The target is a CN hydrolase domain-containing protein from bacteria.

Target sequence: MKLAVCQYDIKWEDKEANKKRITELFEACPRKKEIDWLIFSEMTLSGFTMNTAAAELNDSDRQFFRDLAQRNNINISYGGVEDGFNNLISINRHGDRMNAYSKIHLYAFGGEDKEYKTGSKQEIFELEGLRVMPAVCFDLRFPYLFWKPAEKVDLYVVIAAWPMRRAEHWMTLLRARAVENQAYCVGVDRLGFEGRLEYSGNSMCFDPMGKVVLDAGTAEGLFVSEIEVAKETVAKTRERFPFLQERKNLDWQ

Starting nanobody, the first baseline: QVQLQESGGGLVQPGGSLRLSCAASGSTSKIRTMGWYRQDPGKGRELVALISYLNGRNYAGSVKGRFTISRDNAKNTVYLEMSSLKPEDTAVYYCNAETPTRFWDPEDFWGQGTQVTVSS

Predicted complex (target, then binder):
């Protein structure tokens, strides 16, 4: 399965401009026909806003992604707000909803916990043979979410609006989740400014040994992985290095 | 450890243009973002324009399309090209530079300001 990430400069709360920009970037991608799965960043069409009315997905927004999936025969994962939850939504090549994960760890420093509802369920879904665990932005700072289900996961997908000031944490934590859980980890971030806060992208995918298999750097565009992500690579890594079997559940008192 | 020197302010008629300059000196290699803020008497400083070391640019909505920020890395200088100036653009304009600290909180450095007055 070939991954692609859309790393772009989100226009604040302007869904129609953002749909136009995504279309332009997709059409300009020379490798667009290689894509099996296209992944977008947190709150894809609005930016990470506390204005819930501006962030809430409508039927036209969902149809935009369904059309993109169907017309190009690709799976899509995108961010958006549904019924007050900050969701990562995944649809198949036919536009059918496969999963909707609600962010568990809201970013209280930005006021997210005052405006949005907390998700309560860790999710694992299957995407063309891969066992995928979705996560959103601040969830990445909480290793227990990744560690507990690790034996059931082939790939972690993390979508975010992660600031440039902490880009080193973003890249370090993505790699750590891949290495420590012996799975692929793909993270998708955005570009642009929100006031003084800059986003530098650094969308990346790491393999189960922590090697880079996709690196968007700080550029705007669609970025396609050079290799296919494969369940067999995960299985062989865990067979060769059966470290997950050595984990312990300690009682911390 | 970062010193900022503004120049280019002055008096201009509505519809006119000015170019502000801000030269940085000292420990400039760690500067992540430079920009311009402005302050009316009795109000706080408001963001006008930013430019990052990644060439990302941001503008306040009130100046978008009229002001342009740019930089000359060889001179460690940022510029603010102001056009179609309005009386409400009258303010003291401050240059800012942002650097990281060991604890990831940014540190701000400020110039002394340059007056821009737009009146007939």
């Amino acid at each position: 399965m070939k991954l692609a990430v859309c790393q772009y400069d989100i226009k604040w709360e302007d869904k129609e401009a953002n749909k136009k920009r995504i279309t332009e970037l997709f059409e300009a991608c020379p490798r667009k026909k290689e894509i099996d799965w296209l992944i977008f960043s947190e709150m894809t069409l609005s930016g990470f806003t506390m204005n819930t009315a501006a962030a809430e997905l409508n039927d036209s927004d969902r149809q935009f992604f369904r059309d993109l999936a169907q017309r190009n025969n690709i799976n899509i994962s995108y961010g958006g707000v549904e019924d007050g939850f900050n969701n990562l939504i995944s649809i198949n090549r036919h536009g059918d909803r496969m999963n909707a994960y609600s962010k568990i760890h809201l970013y209280a420093f930005g006021g997210e916990d005052k405006e949005y509802k907390t998700g309560s369920k860790q999710e694992i879904f299957e995407l063309e043979g891969l066992r995928v665990m979705p996560a959103v932005c601040f969830d990445l700072r909480f290793p227990y979410l990744f560690w507990k289900p690790a034996e059931k996961v082939d790939l972690y997908v993390v979508i975010a609006a992660w600031p440039m000031r902490r880009a080193e944490h973003w890249m370090t934590l993505l790699r750590a989740r891949a290495v420590e859980n012996q799975a692929y980890c793909v993270g998708v971030d955005r570009l642009g400014f929100e006031g003084r806060l800059e986003y530098s992208g650094n969308s990346m995918c790491f393999d189960p040994m922590g090697k880079v298999v996709l690196d968007a750097g700080t550029a705007e565009g669609l970025f396609v992985s050079e290799i296919e992500v494969a369940k067999e690579t995960v299985a062989k890594t865990r067979e060769r290095f059966p470290f997950l079997q050595e984990r312990k559940n300690l009682d911390w008192q | 450890q970062v010193q900022l020197q503004e120049s280019g302010g002055g008096l201009v008629q509505p519809g006119g243009s000015l170019r502000l300059s801000c030269a940085a000196s000292g420990s400039t290699s760690k500067i992540r973002t430079m920009g311009w803020y402005r302050q009316d008497p009795g109000k706080g400083r408001e963001l006008v324009a930013l430019i990052s070391y990644l060439n990302g640019r941001n503008y306040a909505g009130s100046v978008k399309g009229r002001f342009t920020i740019s930089r000359d890395n060889a001179k460690n200088t940022v510029y603010l090209e102001m056009s179609s100036l309005k009386p409400e653009d009258t303010a003291v304009y401050y240059c800012n530079a942002e650097t990281p600290t060991r604890f990831w909180d940014p540190e701000d450095f400020w110039g002394q300001g340059t007056q821009v007055t737009v009146s007939s």

All structures and outcomes here are computed, not measured: each change in binding reflects how a structure prediction model scored the interface of that variant.

### Leu50Asp + Tyr53Phe + Leu54Val + Asp108Phe

This variant, with three replacements in CDR2 and one in CDR3, came out far behind the baseline in the prediction, and the baseline stayed in place. In the baseline, Leu50 lay against the target's Phe193, Tyr53 and Leu54 both covered Met164, and Asp108 formed a salt bridge with Arg196. The model could not place the variant with confidence, so its new contacts are unknown. One likely factor is charge: Asp108Phe removed the acid that had paired with Arg196. The four effects cannot be separated.

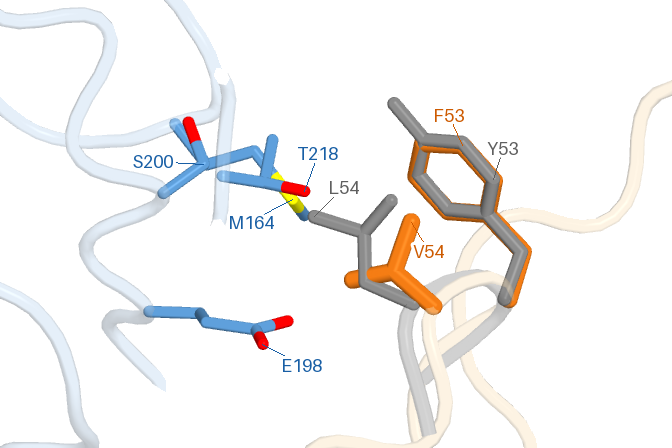
Tyr53Phe and Leu54Val near the target's Met164, Glu198, Ser200 and Thr218, with the old side chains in gray, the new ones in orange and the target's residues in blue; the variant is laid onto the earlier design's pose. Only one of the repeated predictions is pictured each time, with dashes for its possible hydrogen bonds; only those that persist from model to model count as bonds in the text.

### Leu50Gln + Ser52Tyr + Arg57Tyr + Trp104Tyr

Predicted affinity was far lower for this group, and the baseline was kept. Leu50 had rested on the target's Phe193, Ser52 had hydrogen-bonded to Glu198, and Arg57 had made only marginal contact with Phe193. In CDR3, Trp104 had leaned on Glu168. No reliable pose emerged for the variant. Glutamine is more polar than leucine and probably suits the aromatic face of Phe193 less well, though the three added tyrosines may have mattered as much.

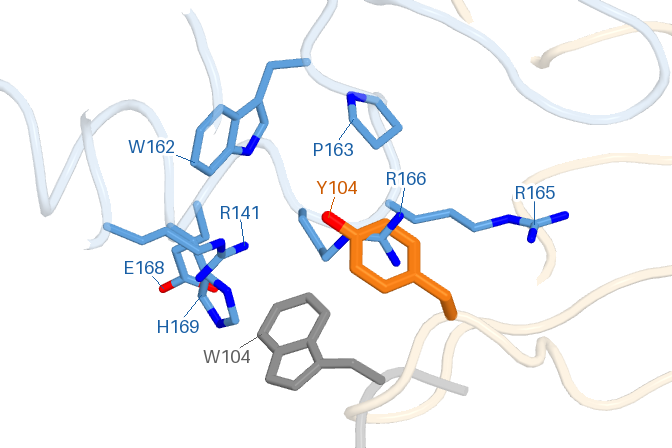
Trp104Tyr near the target's Arg141, Arg165, Arg166, Glu168 and His169, with the variant laid onto the earlier design's pose.

### Ser52Asn + Leu54Arg + Arg57Gln + Pro106Tyr

The model again predicted much weaker binding, so nothing was carried forward. The baseline used Ser52 to hydrogen-bond to the target's Glu198, Leu54 to cover Met164 and Pro106 to press on Arg165; Arg57 contributed little. With the variant's placement uncertain, none of the replacement contacts can be read. Leu54Arg put a charged side chain where a greasy one had met Met164, a plausible cost, but the group does not isolate it.

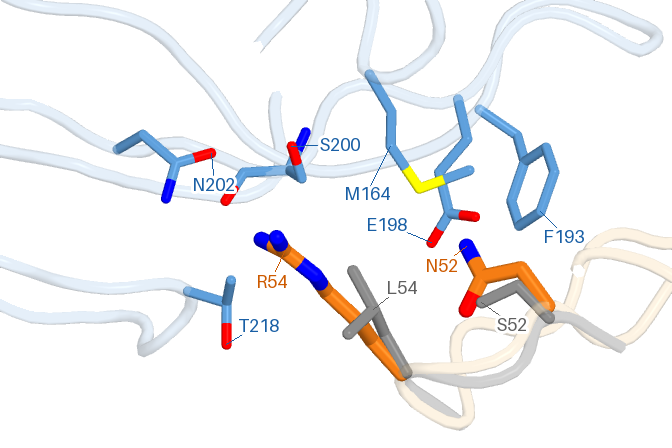
Ser52Asn and Leu54Arg near the target's Met164, Phe193, Glu198 and Thr218, with the variant laid onto the earlier design's pose.

### Ser52Gly

This single CDR2 replacement was predicted to boost binding, and it became the new baseline. The serine's hydrogen bond to the target's Glu198 disappeared, leaving Gly52 with only light contact to Phe193 and Glu198. In exchange, the backbones of the neighboring Tyr53 and Leu54 each gained a hydrogen bond to Glu198. Glycine, having no side chain, may have let this stretch of the loop come closer to the target.

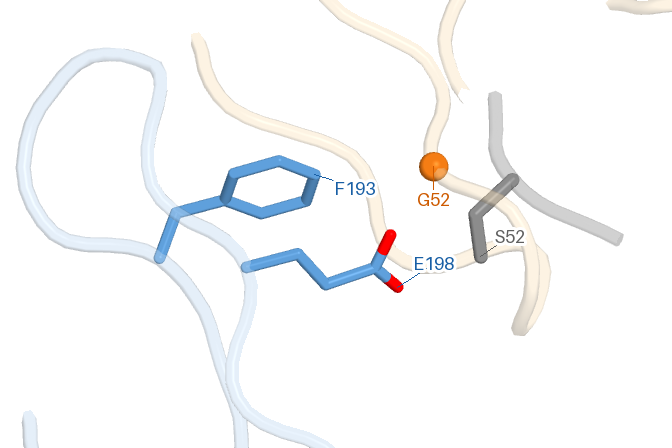
Ser52Gly beside the target's Phe193 and Glu198.

### Arg57Thr

Replacing Arg57, near the end of CDR2, made essentially no difference to predicted affinity, and the baseline was left as it was. The arginine had only grazed the target's Phe193, and the threonine did the same. A side chain that contributes so little contact probably leaves little to lose when it is shortened.

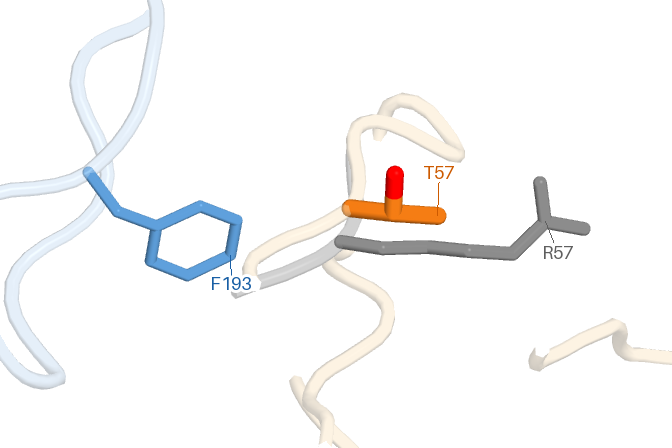
Arg57Thr beside the target's Phe193.

### Tyr53His + Arg57Ser + Asn96Asp + Asp108Asn

This combination fell behind in the prediction, by a plain margin but not a collapse, and was not adopted. His53 preserved both the packing on the target's Met164 and the backbone hydrogen bond to Glu198, while Ser57 touched Phe193 as lightly as Arg57 had. In CDR3, the two replacements traded roles: Asp96 gained a salt bridge with Arg196, and Asn108 lost the one Asp108 had made. On paper this is close to an even exchange, so the contacts do not fully explain the drop.

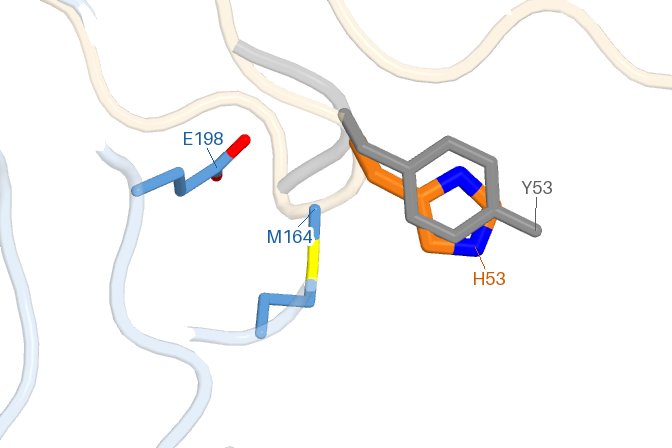
Tyr53His beside the target's Met164 and Glu198.

### Arg32Tyr + Thr33Val + Arg57Thr + Pro106Val

Here the variant came out ahead in the prediction and replaced the baseline. In CDR1, Arg32 had no lasting contact, whereas Tyr32 lay across the target's Met164 and Arg165; Val33 packed on Phe193 and Arg196, where Thr33 had only brushed Glu198. Thr57 and Val106 kept the contacts of the residues they replaced. Elsewhere, Leu54 packed on Glu198, Asn96 hydrogen-bonded to Arg196 and Trp104 reached His169. The gain belongs to the group, although Arg57Thr alone had been neutral on this same baseline. The added contact area from CDR1 is a reasonable partial explanation.

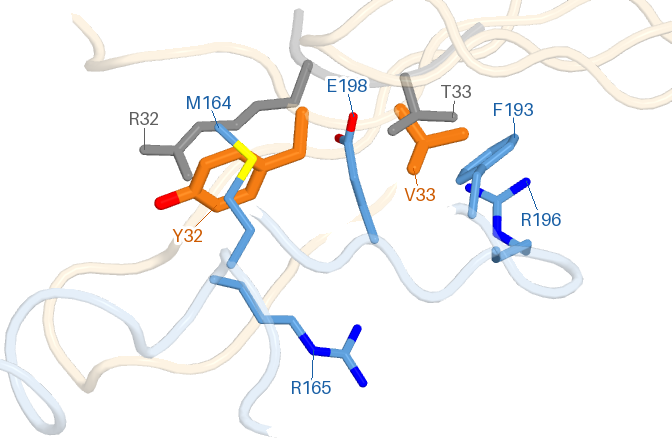
Arg32Tyr and Thr33Val near the target's Met164, Arg165, Phe193, Arg196 and Glu198.

### Leu50Gly

Removing the side chain at position 50 was predicted to diminish binding severely, and the baseline held. Leu50 had been packing on the target's Phe193 and Arg196, and without it the model found no dependable pose. Because this was the only replacement, the loss can be assigned to it: glycine has no side chain with which to fill the space beside Phe193.

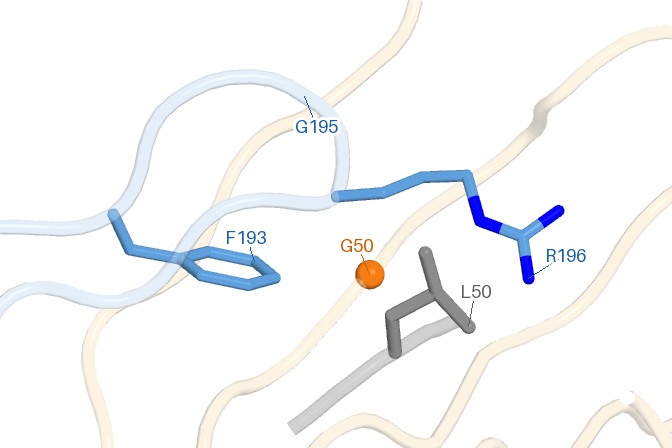
Leu50Gly near the target's Phe193, Gly195 and Arg196.

### Pro100Ala

Predicted affinity was practically unchanged by this CDR3 replacement, which was not carried forward. Neither Pro100 nor Ala100 had a steady contact with the target, and that probably accounts for the flat result.

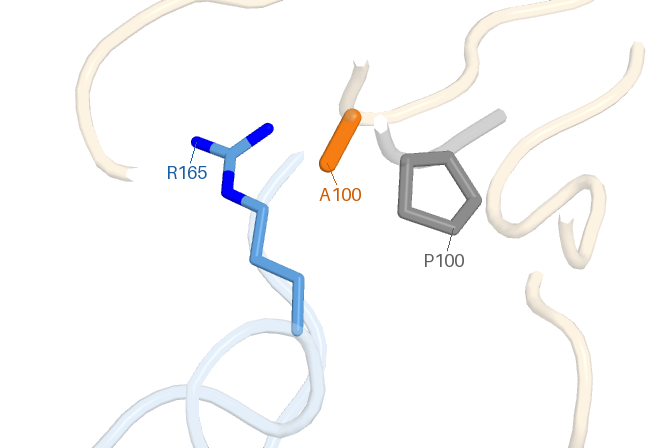
Pro100Ala, with the target's Arg165 drawn nearby.

### Ile51Leu + Tyr53Leu + Asn96Lys + Asp105Gly

This group landed far behind in the prediction, and the baseline remained. Tyr53 had packed on the target's Met164, with its backbone bonded to Glu198, and Asn96 had hydrogen-bonded to Arg196. Ile51 touched Phe193 only lightly, and Asp105 had no steady contact. The variant had no trustworthy pose. Asn96Lys placed a positive charge where the partner is itself an arginine, so repulsion may have contributed, alongside whatever the loss of Tyr53 cost.

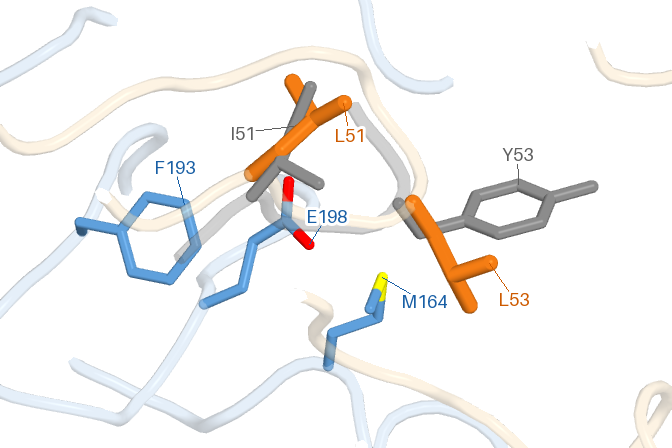
Ile51Leu and Tyr53Leu near the target's Met164, Phe193 and Glu198.

### Gly56Ser

With serine at position 56 in CDR2, the variant was predicted to bind less well, and the baseline was retained. Contact at the site actually grew: Gly56 had grazed the target's Phe193, while Ser56 packed on Gly192 and Phe193. But Val33, over in CDR1, lost its packing on Arg196. Even a small side chain here may take up room that the neighboring loops need.

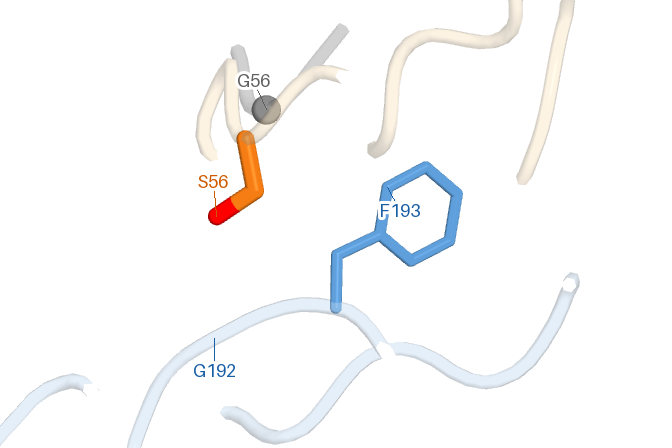
Gly56Ser beside the target's Gly192 and Phe193.

### Pro100Ala + Arg102Thr + Phe103Pro + Asp108Glu

This set of CDR3 replacements gave a large rise in predicted affinity and became the new baseline. Phe103 had made no steady contact; Pro103 packed on the target's Arg166 and His169, and its backbone hydrogen-bonded to Arg165 and Arg166. Next to it, Trp104 gained a hydrogen bond to Tyr107 and packing on Arg141 and Arg166. Glu108 kept the salt bridge with Arg196, Ala100 came lightly against Arg165, and position 102 remained out of contact. Pro100Ala had been neutral alone on the same baseline, so the gain probably came from the other replacements or from the combination. A reshaped CDR3 around Pro103 and Trp104 fits the new contacts best.

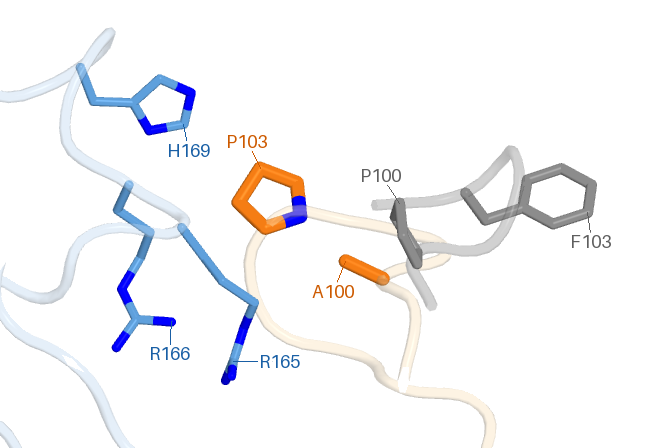
Pro100Ala and Phe103Pro near the target's Arg165, Arg166 and His169, with the old binder laid onto the new pose.

### Leu54Glu + Asn55Thr + Trp104Phe + Val106Tyr

The prediction put this variant far below the baseline, which stayed unchanged. Leu54 had packed on the target's Met164, Glu198, Ser200 and Thr218; Trp104 had packed on Phe109, Arg141, Arg166 and His169 while hydrogen-bonding to Tyr107. Val106 had covered Arg165, and Asn55 had barely reached Glu198. None of the variant's contacts could be assigned with confidence. Leu54Glu set an acid close to the target's own Glu198, where like charges should repel, but the other replacements may share the blame.

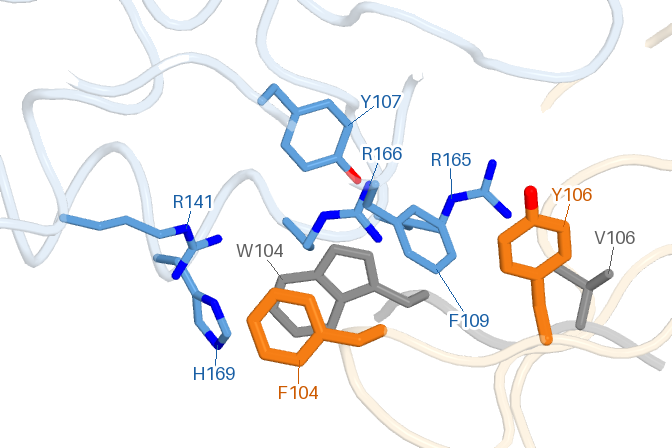
Trp104Phe and Val106Tyr near the target's Tyr107, Phe109, Arg141, Arg165, Arg166 and His169.

### Val106Arg

This replacement left predicted affinity about level, and the baseline was not updated. Val106 had packed on the target's Arg165. Arg106 instead brought a positive charge close to Arg196, and the backbone of Pro103 lost its hydrogen bond to Arg165. Those changes would suggest a penalty, yet none appeared, and the contacts do not show what offset them.

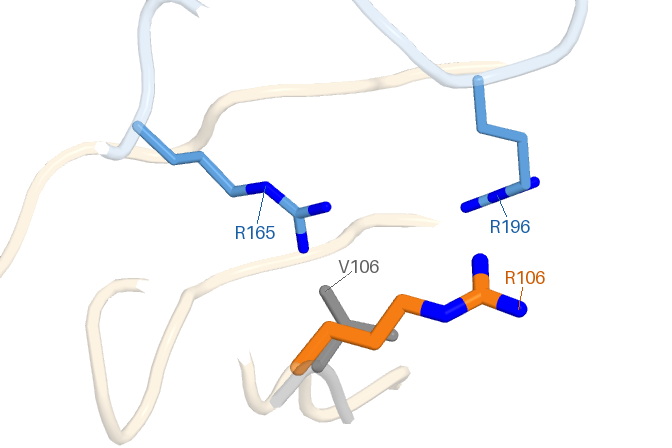
Val106Arg near the target's Arg165 and Arg196.

### Gly56Ile

Isoleucine at position 56 was predicted to diminish binding sharply, and the baseline was kept. Gly56 had only skimmed the target's Phe193 and Glu198, while Ile56 packed on Gly192 and Phe193. More contact therefore came with a much poorer prediction. Bulk is the likely problem, in line with the milder loss seen for the smaller serine.

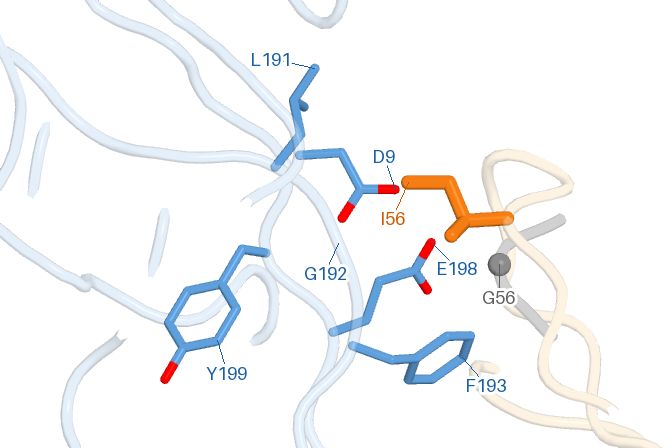
Gly56Ile near the target's Gly192, Phe193, Glu198 and Tyr199.

### Gly52Met + Leu54Ala + Ala100Trp + Pro103Val

These four replacements together brought a steep fall in predicted affinity, and the baseline stood. At stake were Leu54's broad packing around the target's Met164 and Glu198, and Pro103's packing on Arg166 and His169 with its backbone hydrogen bonds to Arg165 and Arg166. Gly52 and Ala100 had made only slight contact. The variant's pose was too uncertain to interpret. Alanine is smaller than leucine and would cover less of Met164, one possible contribution among several.

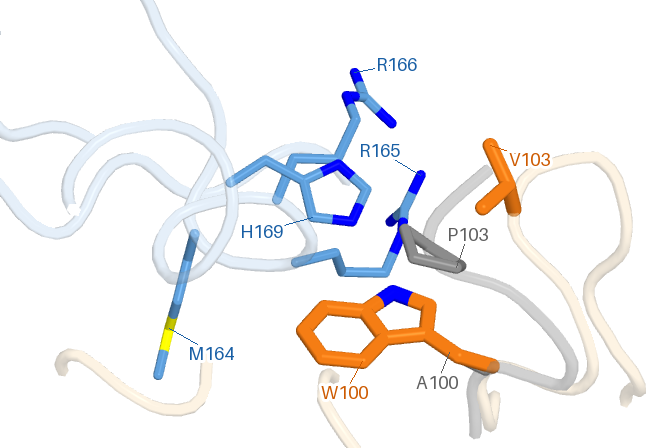
Ala100Trp and Pro103Val near the target's Met164, Arg165, Arg166 and His169, with the variant laid onto the earlier design's pose.

### Gly52Tyr + Tyr53Ile + Thr57Ser + Asn96Ser

This variant, too, was predicted to bind far less well than the baseline, which was not replaced. Gly52 had sat lightly against the target's Phe193 and Glu198, Tyr53 had packed on Met164, Asn96 had hydrogen-bonded to Arg196, and Thr57 had done little. No confident arrangement was found afterward. A large tyrosine in place of Gly52 may have crowded the loop against the target, though its share of the loss cannot be isolated.

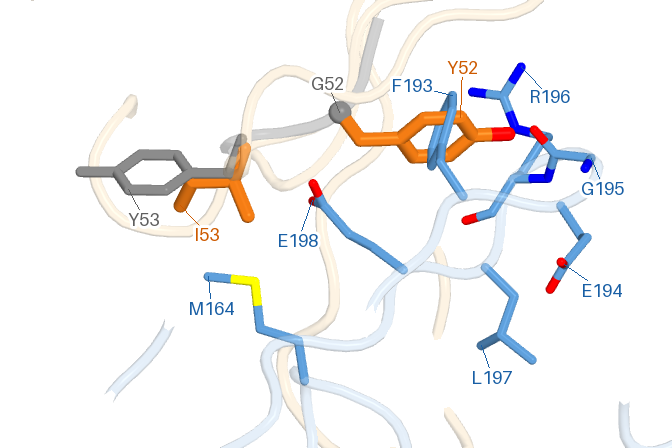
Gly52Tyr and Tyr53Ile near the target's Met164, Phe193, Arg196 and Glu198, with the variant laid onto the earlier design's pose.

### The best design and what the target favors

The best design overall was the variant that introduced Pro103 and Glu108, predicted to bind far better than the starting nanobody.

Best design: QVQLQESGGGLVQPGGSLRLSCAASGSTSKIYVMGWYRQDPGKGRELVALIGYLNGTNYAGSVKGRFTISRDNAKNTVYLEMSSLKPEDTAVYYCNAETATTPWDVEEFWGQGTQVTVSS

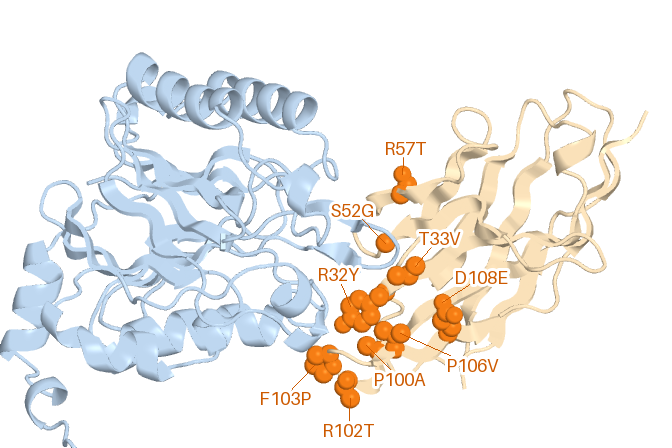
The whole complex, with the target in pale blue, the binder in pale orange and the side chains that differ from the start as orange spheres.

The predictions favor a binder that covers the target's Phe193 and Met164 with greasy or aromatic side chains, and meets its cluster of arginines with acids and close CDR3 packing.

In CDR2, position 50 calls for leucine: glycine alone was very costly, and aspartate and glutamine failed within groups. Glycine is favored at 52 and 56. At 56, bulk was penalized in two single replacements; at 52, larger residues failed only in company. Leu54 and Tyr53 look worth keeping, since every variant that changed either fell behind, but always with other replacements. Position 57 is tolerant.

In CDR1, Tyr32 and Val33 arrived together in an improved variant and both pack on the target. In CDR3, Pro103 and Trp104 anchor the contacts with Arg166 and His169, with support that comes only from grouped changes. An acid at 108, aspartate or glutamate, pairs with Arg196; variants without one fell behind, again in groups. Glu98, never varied, bridges Arg165 and Arg196. Asn96 hydrogen-bonds to Arg196, and lysine there is a poor bet. Position 106 accepts valine or arginine, while tyrosine appeared only in failed groups.

Best avoided, then, are side chains at 56, polar or missing ones at 50, and an acid at 54 facing the target's Glu198.